# Designing a minibinder for a NIPSNAP domain-containing protein

The target is a NIPSNAP domain-containing protein from Mycobacterium grossiae.

Target sequence: MLELRIYTLVSTPAMSTYTNEFWPRHAESLLAFGIVVRGVWADVGTDARRVLAIVEYPPDEDPGEVADRYRRSPAFASDHAHFDASLIASTETRRVDSVLDRPAQRAGRYSR

Starting binder sequence: MEELKALAKENYGYSPEEFEEMLEQWFEAMAEAEGIEEPTEEEEKEILEKVYKLAYEYLKNKGFQ

Backbone model:
């Protein structure tokens, strides 16, 4: 099951810290719970404060139960040790389906 | 603290004891993330503030991760 998560941060610097520092740790922790981060995107433009993420929950588990297991774990606390959670002004989540999804383009497999 | 315990019970069904155990585990995880084995009083206060802030956001925002 795919879920779109939309985060609004309190400021552009908070958004930058969230994407550059928090999300790499968060993605690793989530993988240990079977939650795959498919992508994370930062909003651009004047006064940009939003971060979008698409996550995939394990197919044979209830997403709410998996998320609760992560939140009750030491990994949740460790991930938030260096990011002030109050900088997240709001969170919106939606279930989504993949309609068209291309792998990231990679330069390492083409001929010279 | 008592407000947080009430919210934990209302929103997630934690007993006060379960909630305290979770916060203790969070404290230890945050201390380890900072490389602190035996926190000083000042370090303990700083880590506790982070733990309580995280708990507040977790309990207020059901979709929070």
């Amino acid at each position: 099951m795919l879920e779109l998560r939309i985060y609004t941060l309190v400021s552009t610097p908070a958004m930058s810290t969230y994407t550059n520092e928090f999300w790499p740790r968060h993605a690793e922790s989530l993988l240990a719970f079977g939650i795959v981060v498919r992508g994370v995107w930062a909003d651009v433009g004047t006064d940009a404060r939003r971060v979008l993420a698409i996550v995939e929950y394990p197919p044979d588990e209830d997403p709410g139960e998996v998320a609760d297991r992560y939140r009750r774990s030491p990994a949740f606390a460790s991930d938030h040790a260096h990011f002030d959670a109050s900088l997240i002004a709001s969170t919106e989540t939606r279930r989504v389906d993949s309609v068209l999804d291309r792998p990231a383009q990679r330069a390492g497999r083409y001929s010279r | 603290m008592e407000e947080l315990k009430a919210l934990a019970k209302e929103n997630y069904g934690y007993s006060p004891e379960e909630f305290e155990e979770m916060l203790e585990q969070w404290f230890e995880a945050m201390a380890e993330a900072e490389g602190i084995e035996e926190p000083t009083e000042e370090e303990e206060k700083e880590i506790l503030e982070k733990v309580y802030k995280l708990a507040y956001e977790y309990l207020k925002n059901k979709g929070f991760q």

All structures and changes in binding described here are computed predictions, not measurements.

## Round 1: W26M

Trp26, in the binder's second helix, rests against the target's Phe76 and Ala77. Would W26M strengthen the binder's grip?

Prediction: No, it weakens the grip greatly. The variant has no reliable bound arrangement. Methionine is also hydrophobic, but a flexible chain probably cannot replace a broad aromatic surface. The starting design remains the current lead.

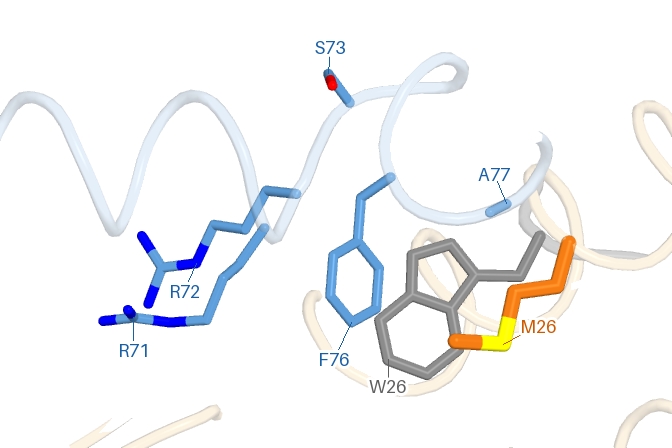
W26M near target Arg71, Phe76 and Ala77, with the old side chain gray, the new one orange and target residues blue. Each close-up shows one of several predicted models, with close polar atoms joined by dashes; only those that persist from model to model count as bonds in the text.

## Round 2: M22E

One turn earlier, the binder's Met22 lies against target Arg72. Which binds more tightly, the M22E variant or the current lead?

Prediction: The current lead. Glutamate might seem a natural partner for arginine, yet the model cannot place this variant with confidence. Methionine may suit the site because it covers the nonpolar stem of the arginine.

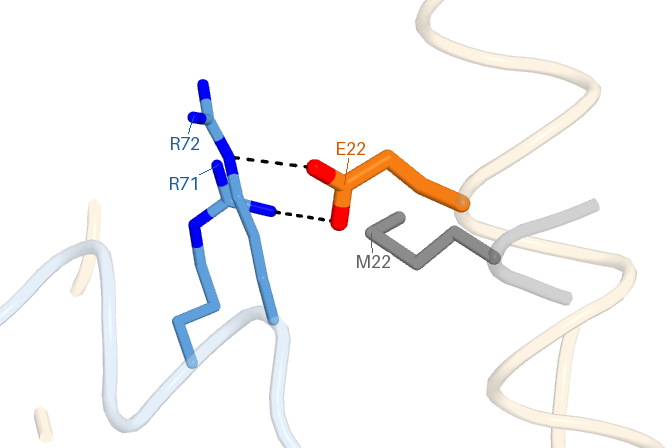
M22E beside target Arg71 and Arg72.

## Round 3: M30V

Met30, also in the binder's second helix, covers target Ala77 and Ala81. With M30V, would you call the binder stronger or weaker?

Prediction: Neither; it is comparable to before. Valine reaches both alanines, and the binder's Trp26 gains a hydrogen bond to the backbone of target Ser73. A shorter nonpolar group seems sufficient, but with no clear gain, Met30 stays.

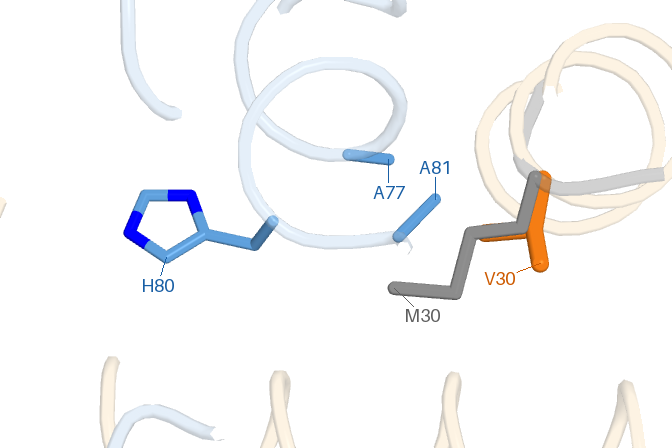
M30V with target Ala77, His80 and Ala81.

## Round 4: K53M

Lys53, in the binder's third helix, forms a salt bridge with target Asp84. Would K53M be expected to raise or lower binding?

Prediction: Lower it, and by a lot. No dependable pose emerges. Methionine cannot form the salt bridge, but without a trustworthy structure it is unclear whether that accounts for the drop.

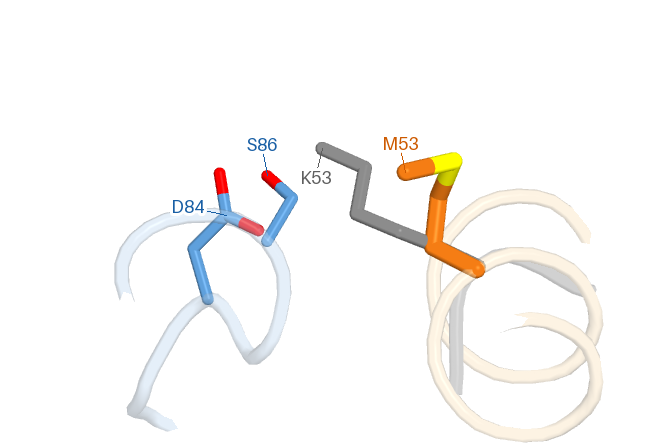
K53M, laid onto the earlier design's pose, near target Asp84 and Ser86.

## Round 5: A29G

The binder's Ala29, in the second helix, presses on target Pro74. Would A29G tighten the binder's hold?

Prediction: Yes, substantially. Gly29 only grazes target Pro74, Ala77 and Ser78, but contacts appear elsewhere: binder Gln25 meets Pro74, Tyr58 meets target Phe76, and Glu34 hydrogen-bonds to target His82. The binder's Lys50 loses its hydrogen bond to the backbone of target Ala81.

Glycine usually costs a helix some stability, but removing the methyl group may let the two proteins settle closer together. The A29G variant becomes the current lead.

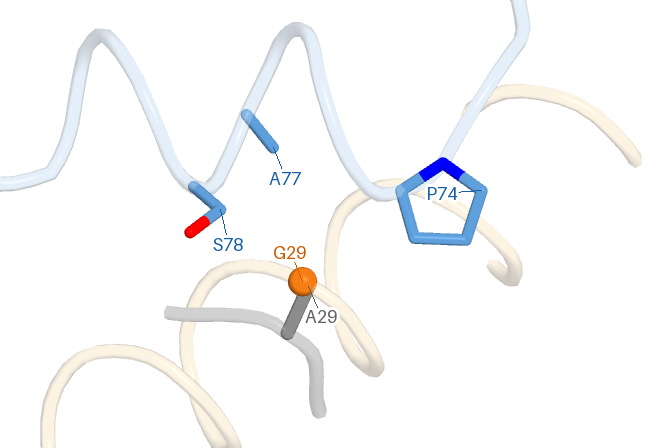
A29G facing target Pro74, Ala77 and Ser78.

## Round 6: G29P

The binder's Gly29 now skims target Pro74, Ala77 and Ser78. Compare the G29P variant with the current lead: which holds on more tightly?

Prediction: The current lead, by a wide margin. Proline packs against all three, and binder Tyr12, Tyr14 and Glu18 gain contacts with target Arg71 or Arg72. However, binder Gln25, Met30 and Ala33 lose contact with target Pro74, Ala77 and Ser78, respectively. The ring probably acts as a wedge, and it may also distort the helix.

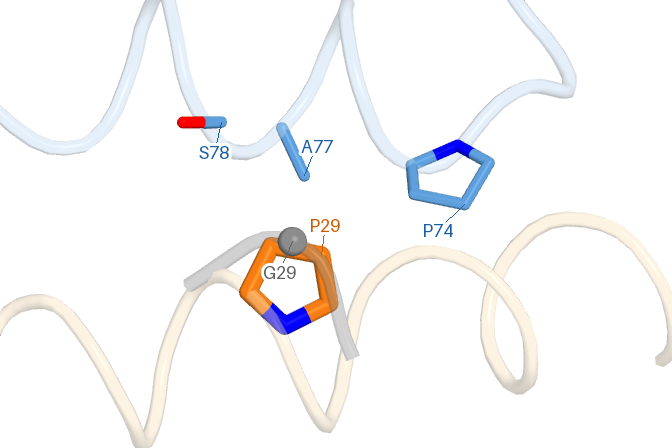
G29P with target Pro74, Ala77 and Ser78.

## Round 7: Y58W

Tyr58, in the binder's third helix, touches target Arg71 and Phe76 and hydrogen-bonds to the arginine. If Y58W were made, would the result be a stronger or weaker binder?

Prediction: Stronger. Tryptophan keeps both packing contacts. It gives up the hydrogen bond, while the binder's Tyr14 gains one to Arg71. The larger ring system plausibly covers the arginine and phenylalanine better. The current lead now carries A29G/Y58W.

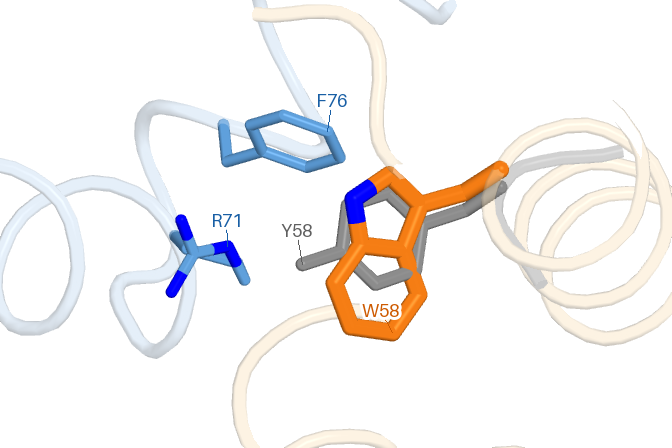
Y58W against target Arg71 and Phe76.

## Round 8: Q25M

Gln25, in the binder's second helix, leans on target Pro74. Relative to the current lead, should Q25M raise or lower binding?

Prediction: Neither; binding is likely unchanged. Methionine makes the same contact, which suggests that glutamine's amide contributes little. Gln25 is kept.

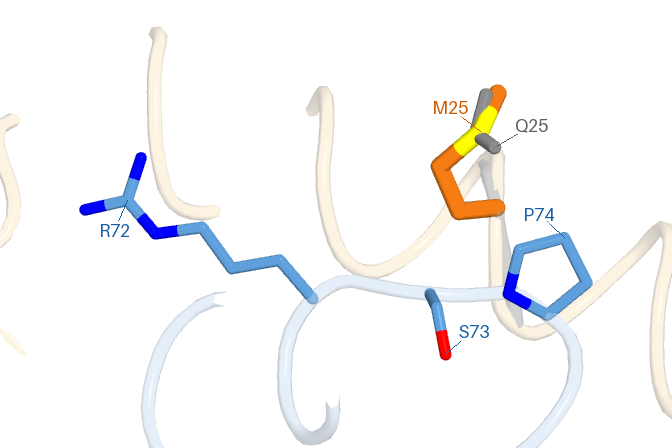
Q25M near target Arg72, Ser73 and Pro74.

## Round 9: Q25W

Q25W puts a large aromatic group where the binder's Gln25 meets target Pro74. Would it improve the grip?

Prediction: No, binding stays roughly where it was. Tryptophan touches Pro74 and finds no further partner. This position seems to lie at an open edge, where extra bulk fits but earns nothing.

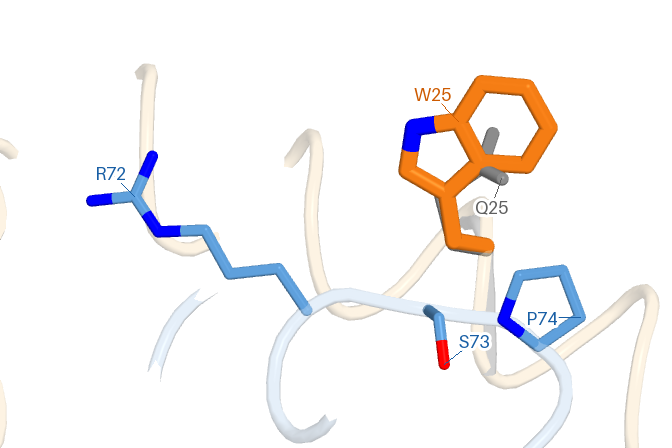
Q25W near target Arg72, Ser73 and Pro74.

## Round 10: G29I

G29I places a branched hydrophobic side chain where the binder's Gly29 brushes target Pro74, Ala77 and Ser78. Which binds better, the variant or the current lead?

Prediction: The current lead, by far. Isoleucine contacts Pro74, but the binder adopts a different pose. Glycine outperforms alanine, proline and isoleucine in these models, so the likely requirement here is simply room.

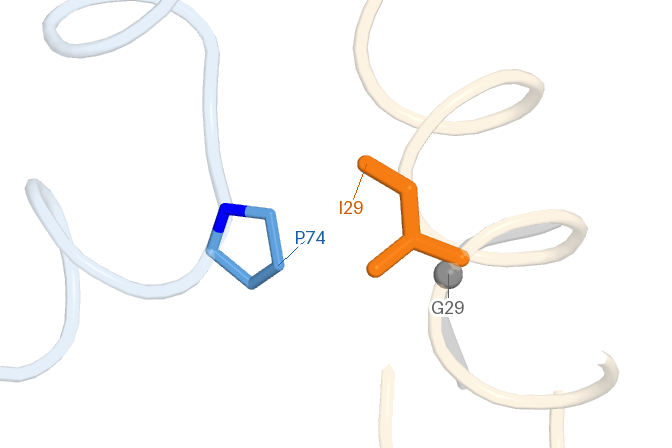
G29I beside target Pro74, with the old binder laid onto the new pose.

## Round 11: M30K

The binder's Met30 still covers target Ala77 and Ala81. Would you expect M30K to give a stronger or weaker binder?

Prediction: Much weaker. Lysine retains only the Ala81 contact, and the hydrogen bond from binder Glu34 to target His82 disappears. Two alanines offer nothing to balance a charge, which probably explains why valine was tolerated and lysine is not.

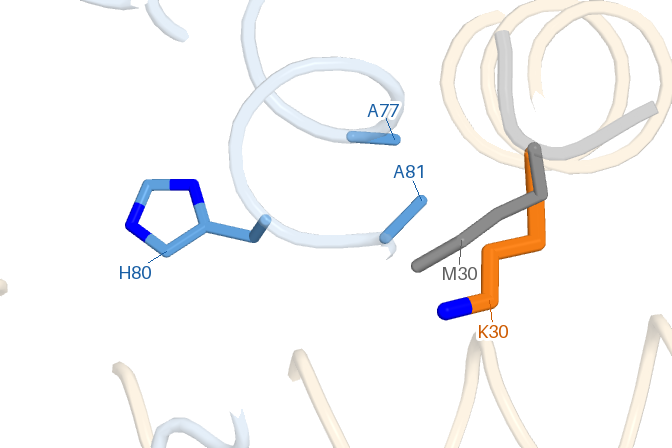
M30K with target Ala77, His80 and Ala81.

## Round 12: E18K

Glu18, in the binder's second helix, forms a salt bridge with target Arg72. Would reversing its charge with E18K raise or lower binding?

Prediction: Neither, most likely. Lysine pairs with target Asp68 instead, while lying against the like-charged Arg72. With both charges nearby, one salt bridge appears to substitute for the other. Glu18 stays.

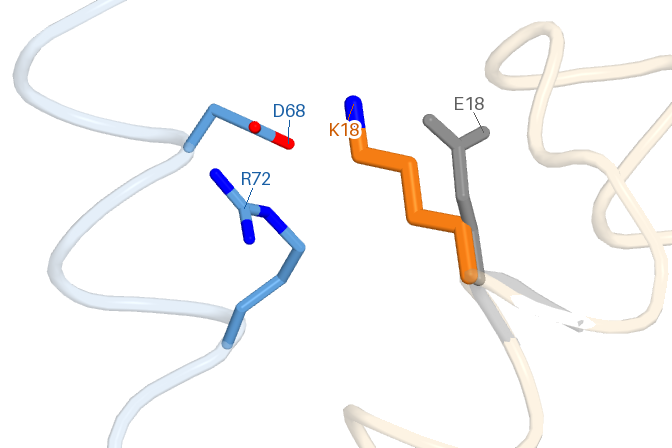
E18K with target Asp68 and Arg72.

## Round 13: Y14I

Tyr14, in a binder loop, hydrogen-bonds to target Asp68 and Arg71 and rests on Arg72. Would Y14I strengthen binding?

Prediction: No, it stays about level. Isoleucine loses both hydrogen bonds and hardly reaches Arg72. The binder's Glu18 also loses its salt bridge, while Gln25 gains contact with target Ser73. These polar bonds may be worth little because water can replace them. Tyr14 is retained.

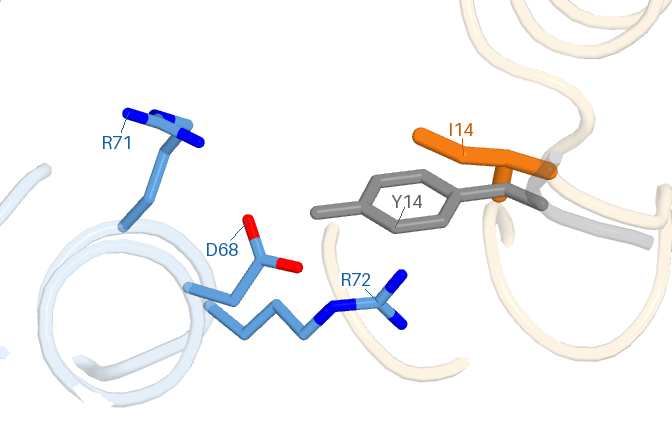
Y14I near target Asp68, Arg71 and Arg72.

## Round 14: L54D

Leu54, in the binder's third helix, nestles against target Phe76, Ala77 and His80. Between the L54D variant and the current lead, which binds more tightly?

Prediction: The current lead, and the gap is large. The binder shifts to another pose, in which aspartate has no lasting contact with the target. Burying a short, charged side chain on this largely nonpolar patch is probably too costly.

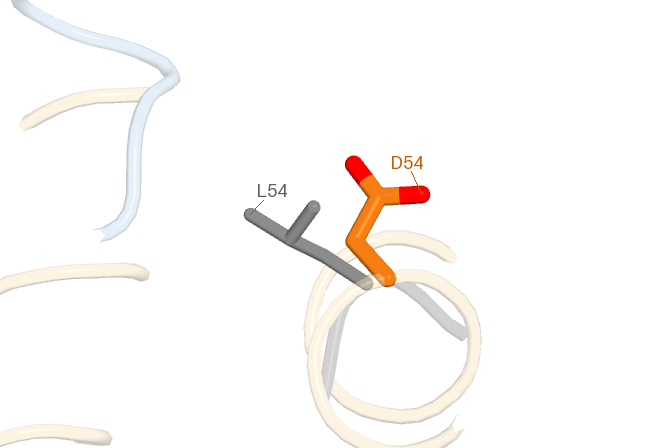
L54D with the old binder laid onto the new pose, where no target residue is near enough to be drawn.

## Round 15: K53F

The binder's Lys53 still pairs with target Asp84. With K53F, is the binder stronger or weaker?

Prediction: Neither; it is much as before. Phenylalanine makes only glancing contact with target Asp84, Ala85 and Ser86, so the salt bridge appears dispensable in this design. K53M was tried before A29G/Y58W, which might matter, but the contacts do not explain the difference. Lys53 stays.

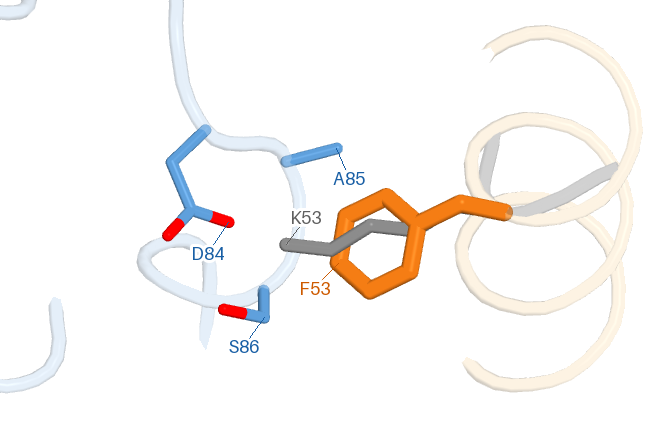
K53F near target Asp84, Ala85 and Ser86.

## Round 16: W26Y

In the current lead, Trp26 lies on target Phe76 and Ala77 and hydrogen-bonds to the backbone of target Arg71. Would W26Y be expected to raise or lower binding?

Prediction: Lower it. Tyrosine preserves these contacts and adds target Arg72, but the binder loses Glu18's salt bridge and Gln65's backbone hydrogen bond to target His26. The smaller ring may fill the site less well and shift the binder a little.

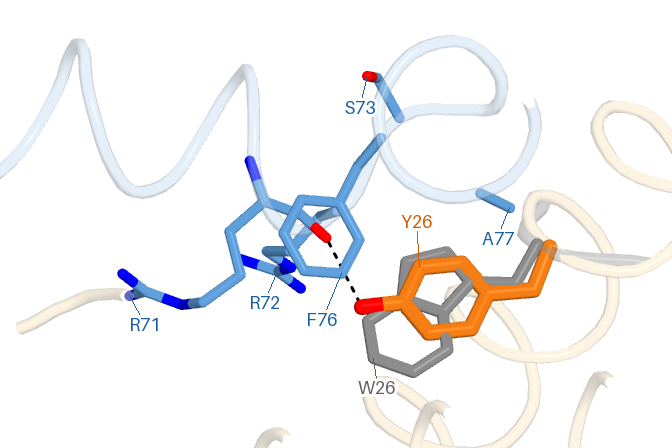
W26Y among target Arg71, Arg72, Phe76 and Ala77.

## Round 17: M22A

The binder's Met22 now lies across target Arg71 and Arg72. Would M22A give a firmer grip?

Prediction: No, it loosens the grip. Alanine scarcely reaches Arg72, and binder Tyr14 loses its hydrogen bond to Arg71, although Gln25 picks up target Ser73. Together with M22E, this suggests that the site needs both length and nonpolar character.

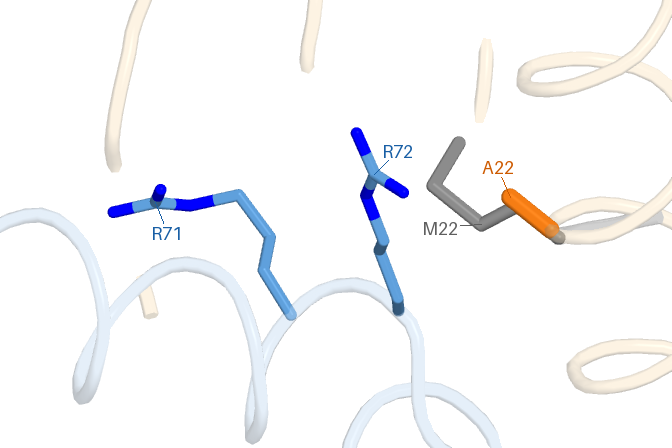
M22A beside target Arg71 and Arg72.

## Round 18: W26I

W26I puts isoleucine in place of the binder's Trp26, which contacts target Phe76, Ala77 and the Arg71 backbone. Which is the tighter binder, this variant or the current lead?

Prediction: The current lead, by a long way. As with methionine, the model finds no convincing pose. Tyrosine cost less, suggesting that a flat ring able to donate a hydrogen bond matters more than hydrophobicity alone.

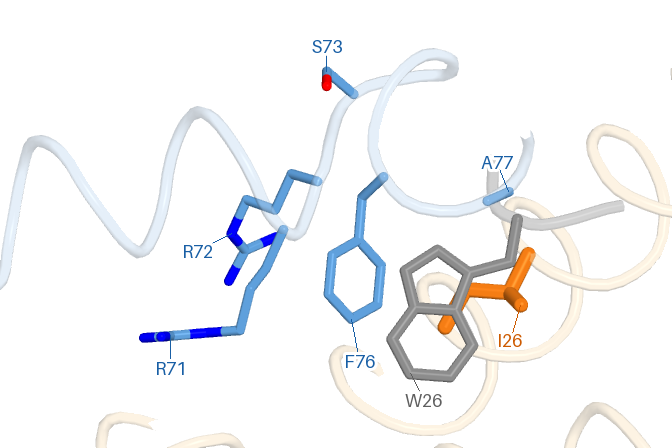
W26I near target Arg71, Phe76 and Ala77.

## Round 19: M30Q

M30Q sets a neutral, polar side chain where the binder's Met30 meets target Ala77 and Ala81. Would you call the result stronger or weaker?

Prediction: Far weaker. Glutamine keeps only Ala81. Three hydrogen bonds also vanish: binder Tyr14 to target Arg71, Glu34 to target His82, and Asn61 to the backbone of target Ile88. Since lysine fared similarly, the patch seems to disfavor polar groups whether charged or not.

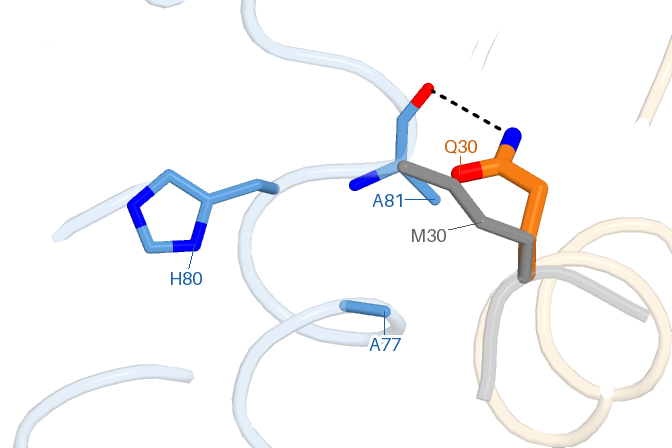
M30Q with target Ala77, His80 and Ala81.

## The resulting design

The best design carries A29G/Y58W. It is predicted to bind far better than the start, with a confidently modelled interface.

Final binder sequence: MEELKALAKENYGYSPEEFEEMLEQWFEGMAEAEGIEEPTEEEEKEILEKVYKLAYEWLKNKGFQ

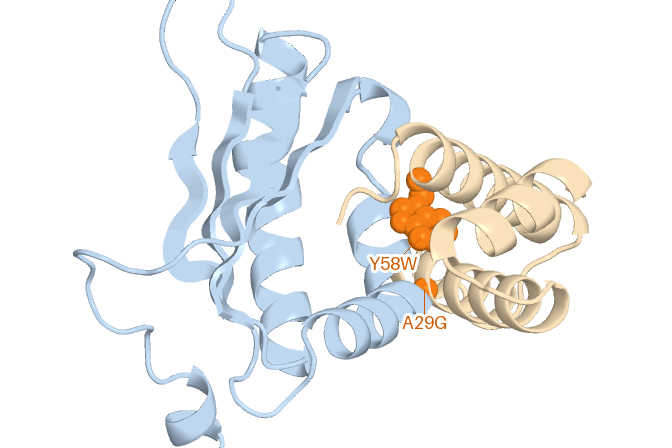
The whole final complex, with the target pale blue, the binder pale orange and the side chains that differ from the start as orange spheres.

## What this target wants

The predictions favor a close, largely nonpolar fit around target Phe76 and Ala77. On the binder, that means tryptophan at 26 and 58, leucine at 54, and a nonpolar residue such as methionine or valine at 30. They also favor methionine at 22, across target Arg71 and Arg72, and glycine at 29, leaving room for target Pro74. The binder's Phe64 reaches target Phe76, His80 and Ile88 as well, but was never varied.

Binder positions 14, 18 and 25 accept the replacements tried with no clear predicted gain, while position 53 gives mixed results. The models argue against bulk or proline at 29, polar groups at 30, a negative charge at 22 or 54, and smaller side chains at 22 or 26.